Shaping a nanobody against a Lactobacillales superoxide dismutase

This site asks a binder to cover aromatic rings while meeting charges of both signs. The target, a Lactobacillales sequence annotated as superoxide dismutase, presents tryptophan and phenylalanine beside an acidic loop, with arginines on a nearby strand. All structures and binding outcomes here are computed, and none should be taken as a laboratory result.

Target sequence: MSFQVYQIDGFDEPWWFEDDWHEHVVAVQTADSLEEAARIFQGESLKLQGLFPKTRSRVEGMRAFWQPGETDWCEPCANDEQVYHSLVLYENQQALSETRVNELTSILDNINHRSSGKNHLKGEG

Starting nanobody: QLQLVESGGGLVQAGGSLRLSCTASGSLKKAGWFRQGPGKEREFVAVIDWSTGTTYYVDSVKGRFTISRDNAKNTLYLQMNSLKSEDTAVYYCAADSGSRGDSEDYWGKGTRVTVSS

The two are predicted to dock like this:
């Protein structure tokens, strides 16, 4: 029973929970603890922040990254739609519980302190 | 500018029911309810795809809460049944307007729900 950090290249930000999100997974990393998963999530977030000019988070453990105007054909939409490159931290392949979200926030704050504040994420207000 | 206005919050006894409403001033692609309890981080509650009606709920509310929409009134609802003290929170309506690459966060100001034991 484990944690997953998924990278999802989909047509919606991850907190809208697209039905077909599994079909858009481009990477997964697993961890045995929330602390390990948080370090993976933070490291992957920093990589994506360096590649894309826009980012947003509405829930801790979920973050979208995008280049405005990067579109792809969305078959069920019958339209070209904006691509969102997203990271999610899940427990047992599901969104984190409220308790886990609060724990994750504390862990990520601690990681940022130990890294001298240089590993903060940009673009979310 | 998309505006979201919540209503329907209040004080209710455990086991009771409330219905929240959120009226939007413009087009919606995705809409949903998020909440923030005392001393807690904001959490997802329920979301709906405006065109298909497809829904998703956080596990703690499944079977008790129902998200729905009324296209004619451009209004989102959250029916909350079997309320528990842990449901006490400020409930926020949130939406994505569907503008391509839109960086705007659309949130209501929130409506407070207090569940007394």
């Amino acid at each position: 029973m484990s944690f997953q950090v998924y990278q999802i290249d989909g047509f919606d930000e991850p907190w809208w929970f697209e039905d077909d999100w599994h079909e858009h997974v481009v990477a997964v990393q697993t961890a045995d603890s929330l602390e390990e998963a948080a370090r993976i999530f933070q490291g992957e977030s920093l990589k994506l922040q360096g590649l894309f000019p826009k980012t947003r988070s509405r829930v801790e453990g979920m973050r979208a990254f995008w280049q405005p105007g990067e579109t792809d054909w969305c078959e069920p939409c019958a339209n070209d739609e904006q691509v969102y490159h997203s990271l999610v931290l899940y427990e047992n392949q599901q969104a984190l519980s409220e308790t886990r979200v609060n724990e994750l926030t504390s862990i990520l704050d601690n990681i940022n302190h130990r890294s001298s504040g240089k590993n903060h994420l940009k673009g979310e207000g | 500018q998309l505006q979201l206005v919540e209503s329907g919050g209040g004080l209710v006894q455990a086991g009771g029911s409330l219905r929240l409403s959120c009226t939007a001033s413009g087009s919606l692609k995705k809409a949903g309810w998020f909440r923030q309890g005392p001393g807690k981080e904001r959490e997802f509650v329920a979301v709906i795809d405006w065109s298909t009606g497809t829904t998703y709920y956080v596990d703690s509310v499944k079977g008790r809460f129902t998200i729905s929409r009324d296209n004619a009134k451009n209004t989102l609802y959250l029916q909350m049944n079997s309320l528990k003290s842990e449901d006490t929170a400020v409930y926020y309506c949130a939406a994505d307007s569907g503008s391509r690459g839109d960086s705007e966060d659309y949130w209501g100001k929130g409506t407070r729900v207090t569940v007394s034991s």

Numbering runs sequentially along each chain, without an antibody scheme. Residues belong to the nanobody unless marked as the target's. Each design is made from and compared with the parent, the best sequence so far, beginning with the starting nanobody.

1. What do R100K, D105E and Y106F do together? Prediction: affinity falls sharply. In the parent, R100 lies against target T71 and Q82 and hydrogen-bonds to the backbone of target D80. D105 forms salt bridges with target R56 and R58, while Y106 only grazes the latter. The design has no reliable pose despite keeping its charges, which suggests that side-chain shape matters too.

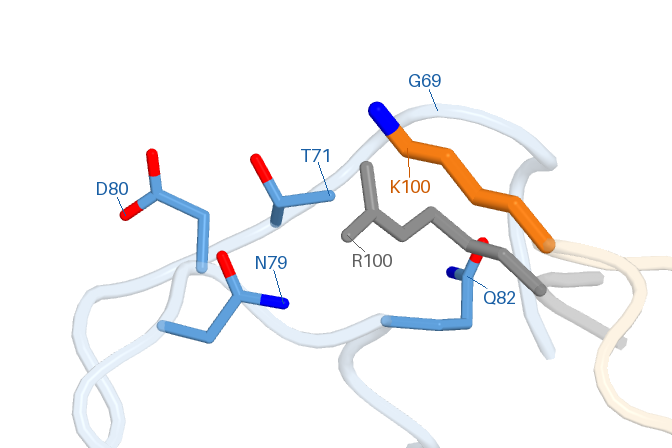
R100K, with the old side chain gray, the new one orange, and target residues including T71, D80 and Q82 blue. The close-ups each come from a single predicted structure, whose polar contacts are dashed; the description keeps to bonds found in a majority of the models.

2. How does K29R with S103D compare? Prediction: the design is far superior by the score and becomes the parent. D103 keeps the backbone hydrogen bond to target R56, adds a salt bridge to target K54, and both packs against and hydrogen-bonds to target W66. R29 retains the salt bridge to target D12 but loses that to target E81. The new contacts at 103 offer a plausible explanation, although neither mutation is tested alone.

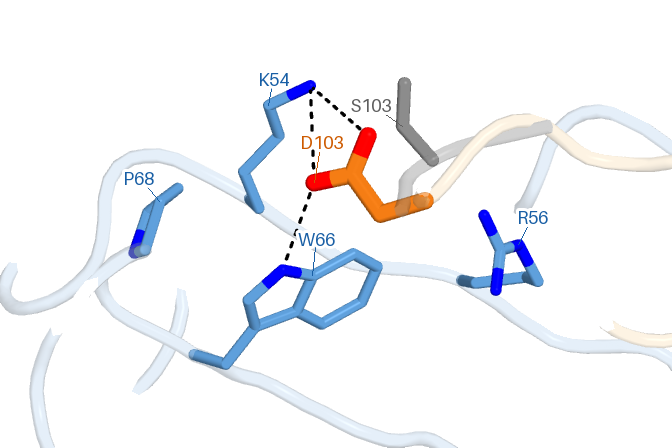
S103D beside target K54, R56 and W66.

3. What follows from A95E, D96N and D105M? Prediction: affinity falls steeply, and the parent stays. Its D96 and D105 both pair with target R58, and D105 also pairs with target R56. The mutations neutralize both and put an acid at 95, where alanine makes a backbone hydrogen bond to target R58. Lost charge pairing may contribute, but no dependable pose emerges to confirm it.

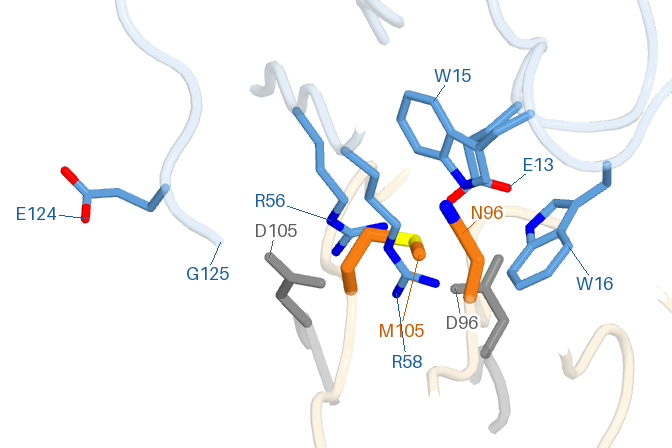
D96N and D105M laid onto the parent's pose, near target E13, W16, R56 and R58.

4. How do K30A, R100P and D103T fare? Prediction: the design is far inferior by the score. Alanine cannot reproduce K30's salt bridge to target D12 and offers less surface to target W16. Threonine gives up D103's charge pairing with target K54, and proline may constrain the loop where R100 brushes target N79. With the new placement uncertain, the cause stays open.

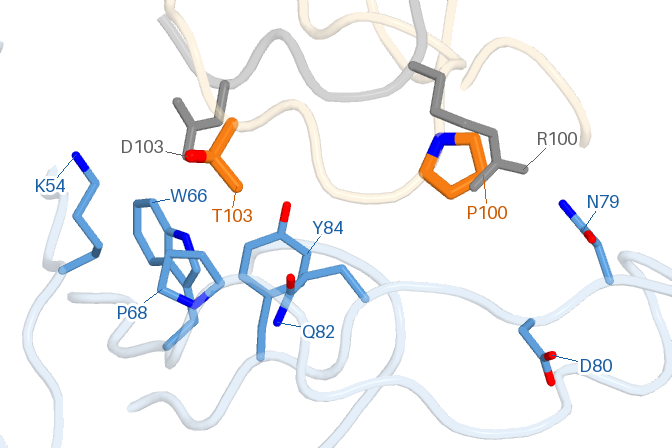
D103T and R100P with target K54, W66, N79 and Q82.

5. What is the effect of A31V, G32I and A94F? Prediction: a large fall in affinity. All three small parent residues lightly touch target W16, and A94 also grazes target R58. Larger side chains may crowd the tryptophan, though the design cannot be placed well enough to show this.

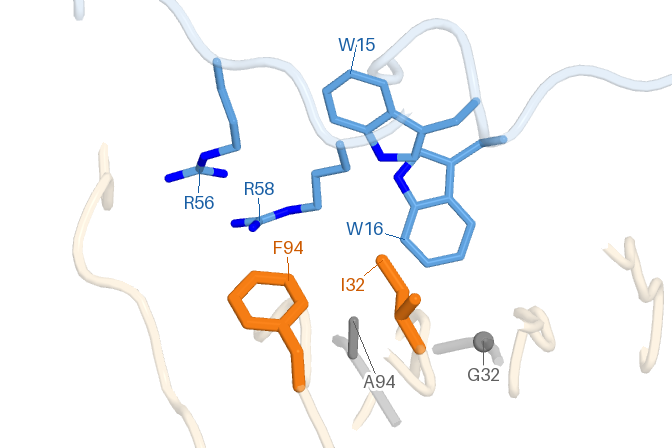
G32I and A94F near target W15, W16 and R58.

6. Where do R29N, Y56R and Y106R rank? Prediction: far inferior by the score. The mutations remove R29's charge beside target D12 and Y56's ring against target F17, and introduce a positive charge near target R58. Each could be costly, and no trustworthy pose is available to separate them.

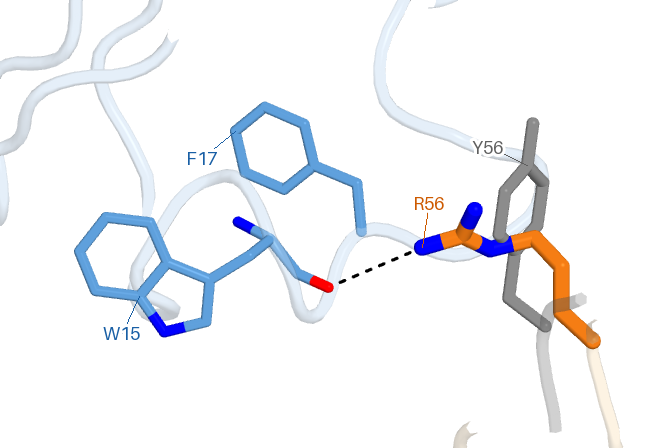
Y56R beside target W15 and F17.

7. What happens with A95Y and D96K? Prediction: affinity rises, and both mutations carry forward. D96 pairs with target R58 but sits near the like charge of target E13. K96 instead forms salt bridges with target D12 and E13 while still resting on target W16, so a positive charge appears to suit this acidic loop. Y95 only skims target W16, and the backbone hydrogen bond from 95 to target R58 is lost.

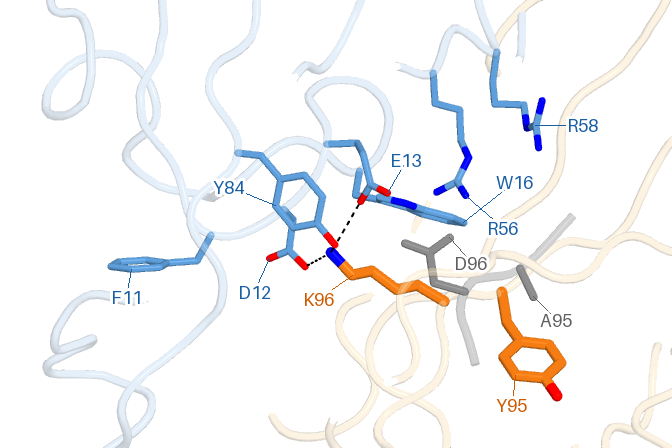
D96K and A95Y among target D12, E13, W16 and R58.

8. How do T54S, Y95A and D103T change matters? Prediction: the design is superior by the score and is the new parent. T103 loses the salt bridge to target K54 and the hydrogen bond to target W66, but packs against target W66, Q82 and Y84, where its methyl group may fit well. S54 hydrogen-bonds to target D19, which threonine merely leans on. Position 95 returns to alanine, still in light contact with target W16. The credit belongs to the set.

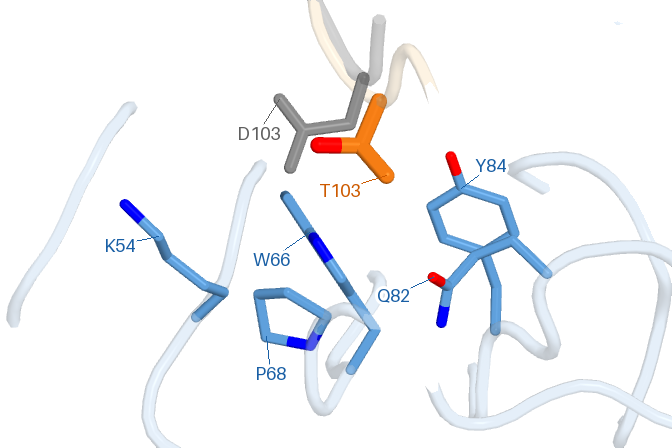
D103T with target K54, W66, Q82 and Y84.

9. What comes of S99E with T103N? Prediction: affinity falls sharply. N103 keeps the backbone hydrogen bond to target R56 and contact with target Q82, but loses the packing against target W66 and Y84. Neither residue at 99 makes a lasting contact. A polar amide probably suits these rings less well than threonine, although the added charge at 99 could also matter.

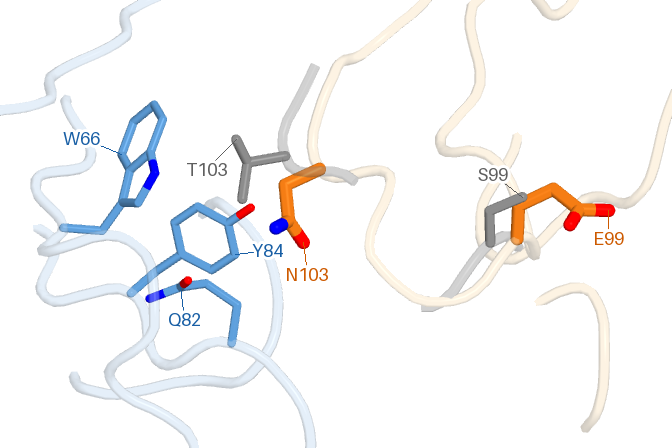
T103N and S99E shown with target W66, Q82 and Y84.

10. How do S54K, Y56V and A94L compare? Prediction: this design is inferior by the score. The hydrogen bond from S54 to target D19 and Y56's packing against target F17 both give way to contacts with target E18. F44 and V47 also lose target F17. L94 meets target W16 more fully than alanine does, apparently too little to offset the losses.

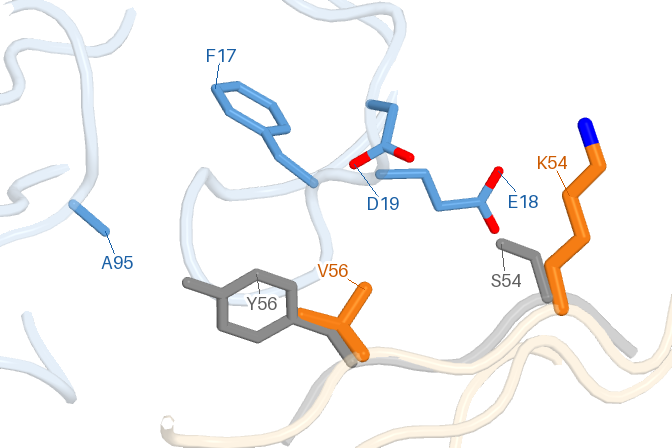
Y56V and S54K near target F17, E18 and D19.

11. What do R29H, K30W and D105Y bring? Prediction: a steep fall in affinity. In the parent, R29 pairs with target D12 and E81, K30 with target D12, and D105 with target R58. Largely neutral rings are unlikely to replace these salt bridges, and the design finds no convincing orientation.

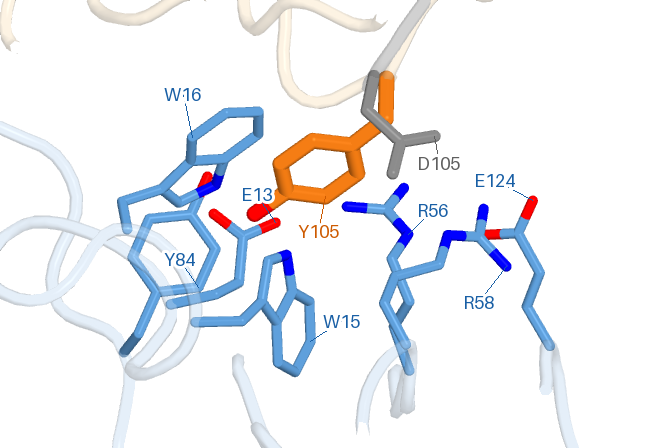
D105Y laid onto the parent's pose, near target R56, R58 and E124.

12. How does G32A with E104P fare? Prediction: it is far inferior by the score. Proline removes E104's salt bridge to target R56 and makes no steady contact, while A32 presses against target W16, which glycine only grazes. The nanobody shifts, and R29 loses its bonds to target F11 and E81. Either added bulk or a stiffer loop might cause the movement.

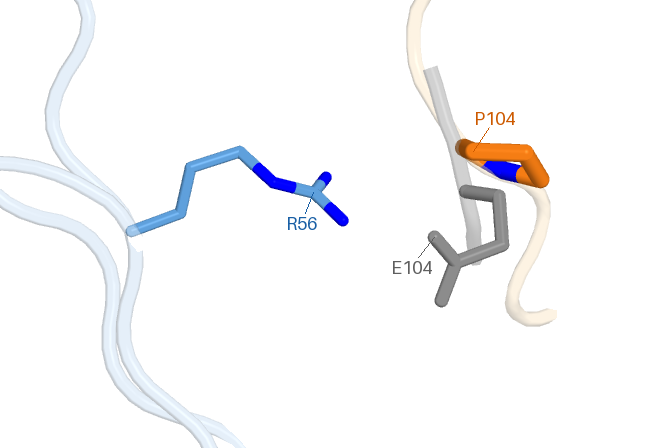
E104P beside target R56.

13. What results from K30A, V47F and K96W? Prediction: affinity falls far below the parent's. Two lysines disappear, each of which lies against target W16 and pairs with an acid, target D12 for K30 and target E13 for K96. Phenylalanine also adds bulk where V47 meets target W16 and F17. Lost salt bridges and crowding are both plausible, but the new pose is unresolved.

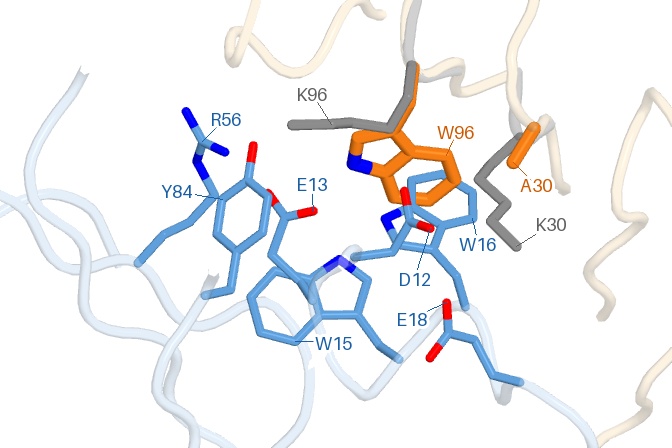
K96W and K30A laid onto the parent's pose, near target D12, E13 and W16.

14. Where do S54I, T103Q and D105K stand? Prediction: far inferior by the score. Isoleucine lacks S54's hydroxyl for bonding to target D19, glutamine lengthens the side chain against target W66 and Y84, and lysine reverses the charge facing target R58. Repulsion is a reasonable suspect, though no reliable structure supports it.

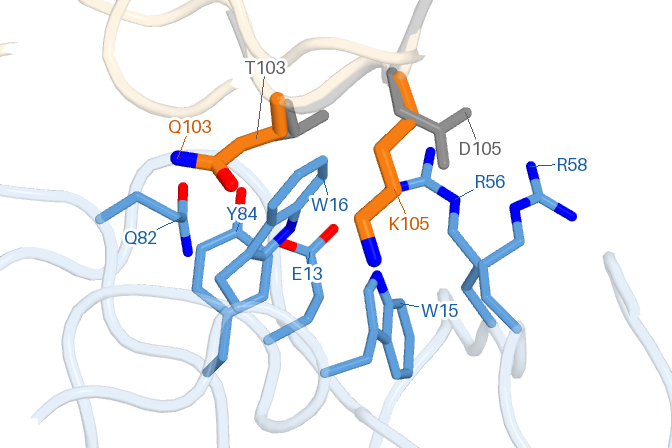
T103Q and D105K laid onto the parent's pose, near target R56, R58, Q82 and Y84.

15. What do R29M and V47W do? Prediction: affinity falls markedly. M29 only brushes target E81, losing arginine's salt bridges and its hydrogen bond to the backbone of target F11. W47 keeps target W16 but trades target F17 for target E18, and F44 and Y56 lose target F17 as well. Both charge pairing and aromatic packing seem to suffer.

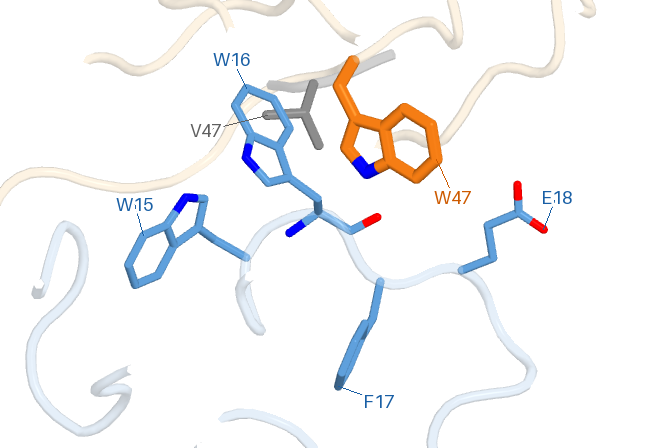
V47W beside target W16, F17 and E18.

16. How does R29Y with V47L compare? Prediction: the design is far inferior by the score. L47 packs against target W16 and F17 as valine does. Y29 touches and hydrogen-bonds to target D12 but cannot form salt bridges. The missing charge is the likelier cause, although the bond from S54 to target D19 also disappears.

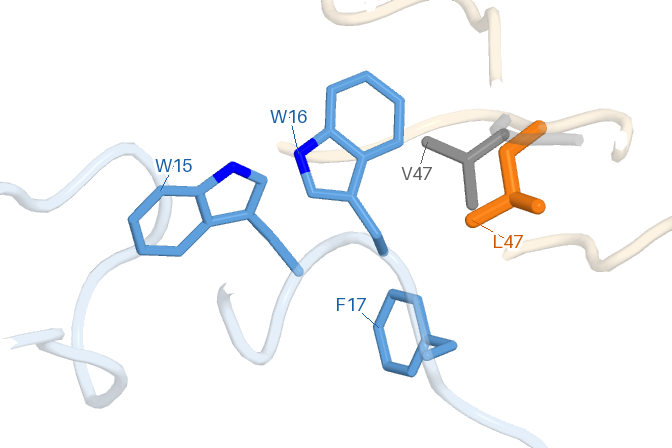
V47L beside target W15, W16 and F17.

Design 8 is the best of the series, with predicted affinity far above the start and a confidently modelled interface. It carries K29R, T54S, D96K and S103T.

Final sequence: QLQLVESGGGLVQAGGSLRLSCTASGSLRKAGWFRQGPGKEREFVAVIDWSTGSTYYVDSVKGRFTISRDNAKNTLYLQMNSLKSEDTAVYYCAAKSGSRGDTEDYWGKGTRVTVSS

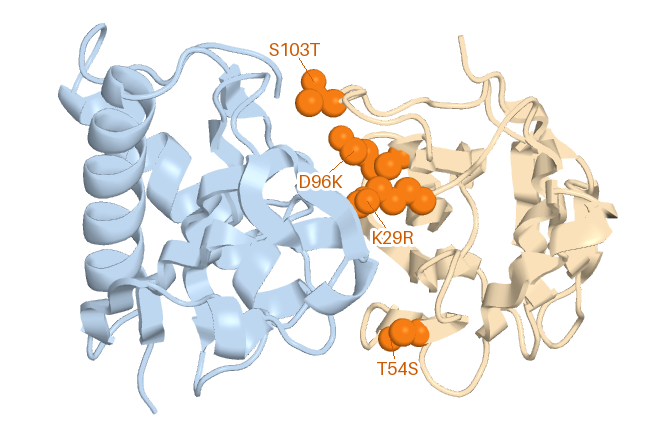
The whole final complex, with the target pale blue, the nanobody pale orange and the side chains that differ from the start as orange spheres.

Because every design combines mutations, preferences at single positions are inferences. The predictions favor positive side chains at 29, 30 and 96, facing target D12, E13 and E81, and acids at 104 and 105, facing target R56 and R58. They favor keeping target W16 covered by K30, V47 and K96, and target F17 by F44, V47 and Y56. Compact threonine at 103 appears to suit target W66, Q82 and Y84, while a small hydroxyl side chain at 54 suits target D19.

The predictions disfavor combinations that neutralize 29 or 30, replace aspartate at 105, enlarge 31, 32, 47 or 94 near target W16, or put proline at 100 or 104. Overall, they favor a binder that meets each charged patch with the opposite charge and covers the aromatic rings without crowding them.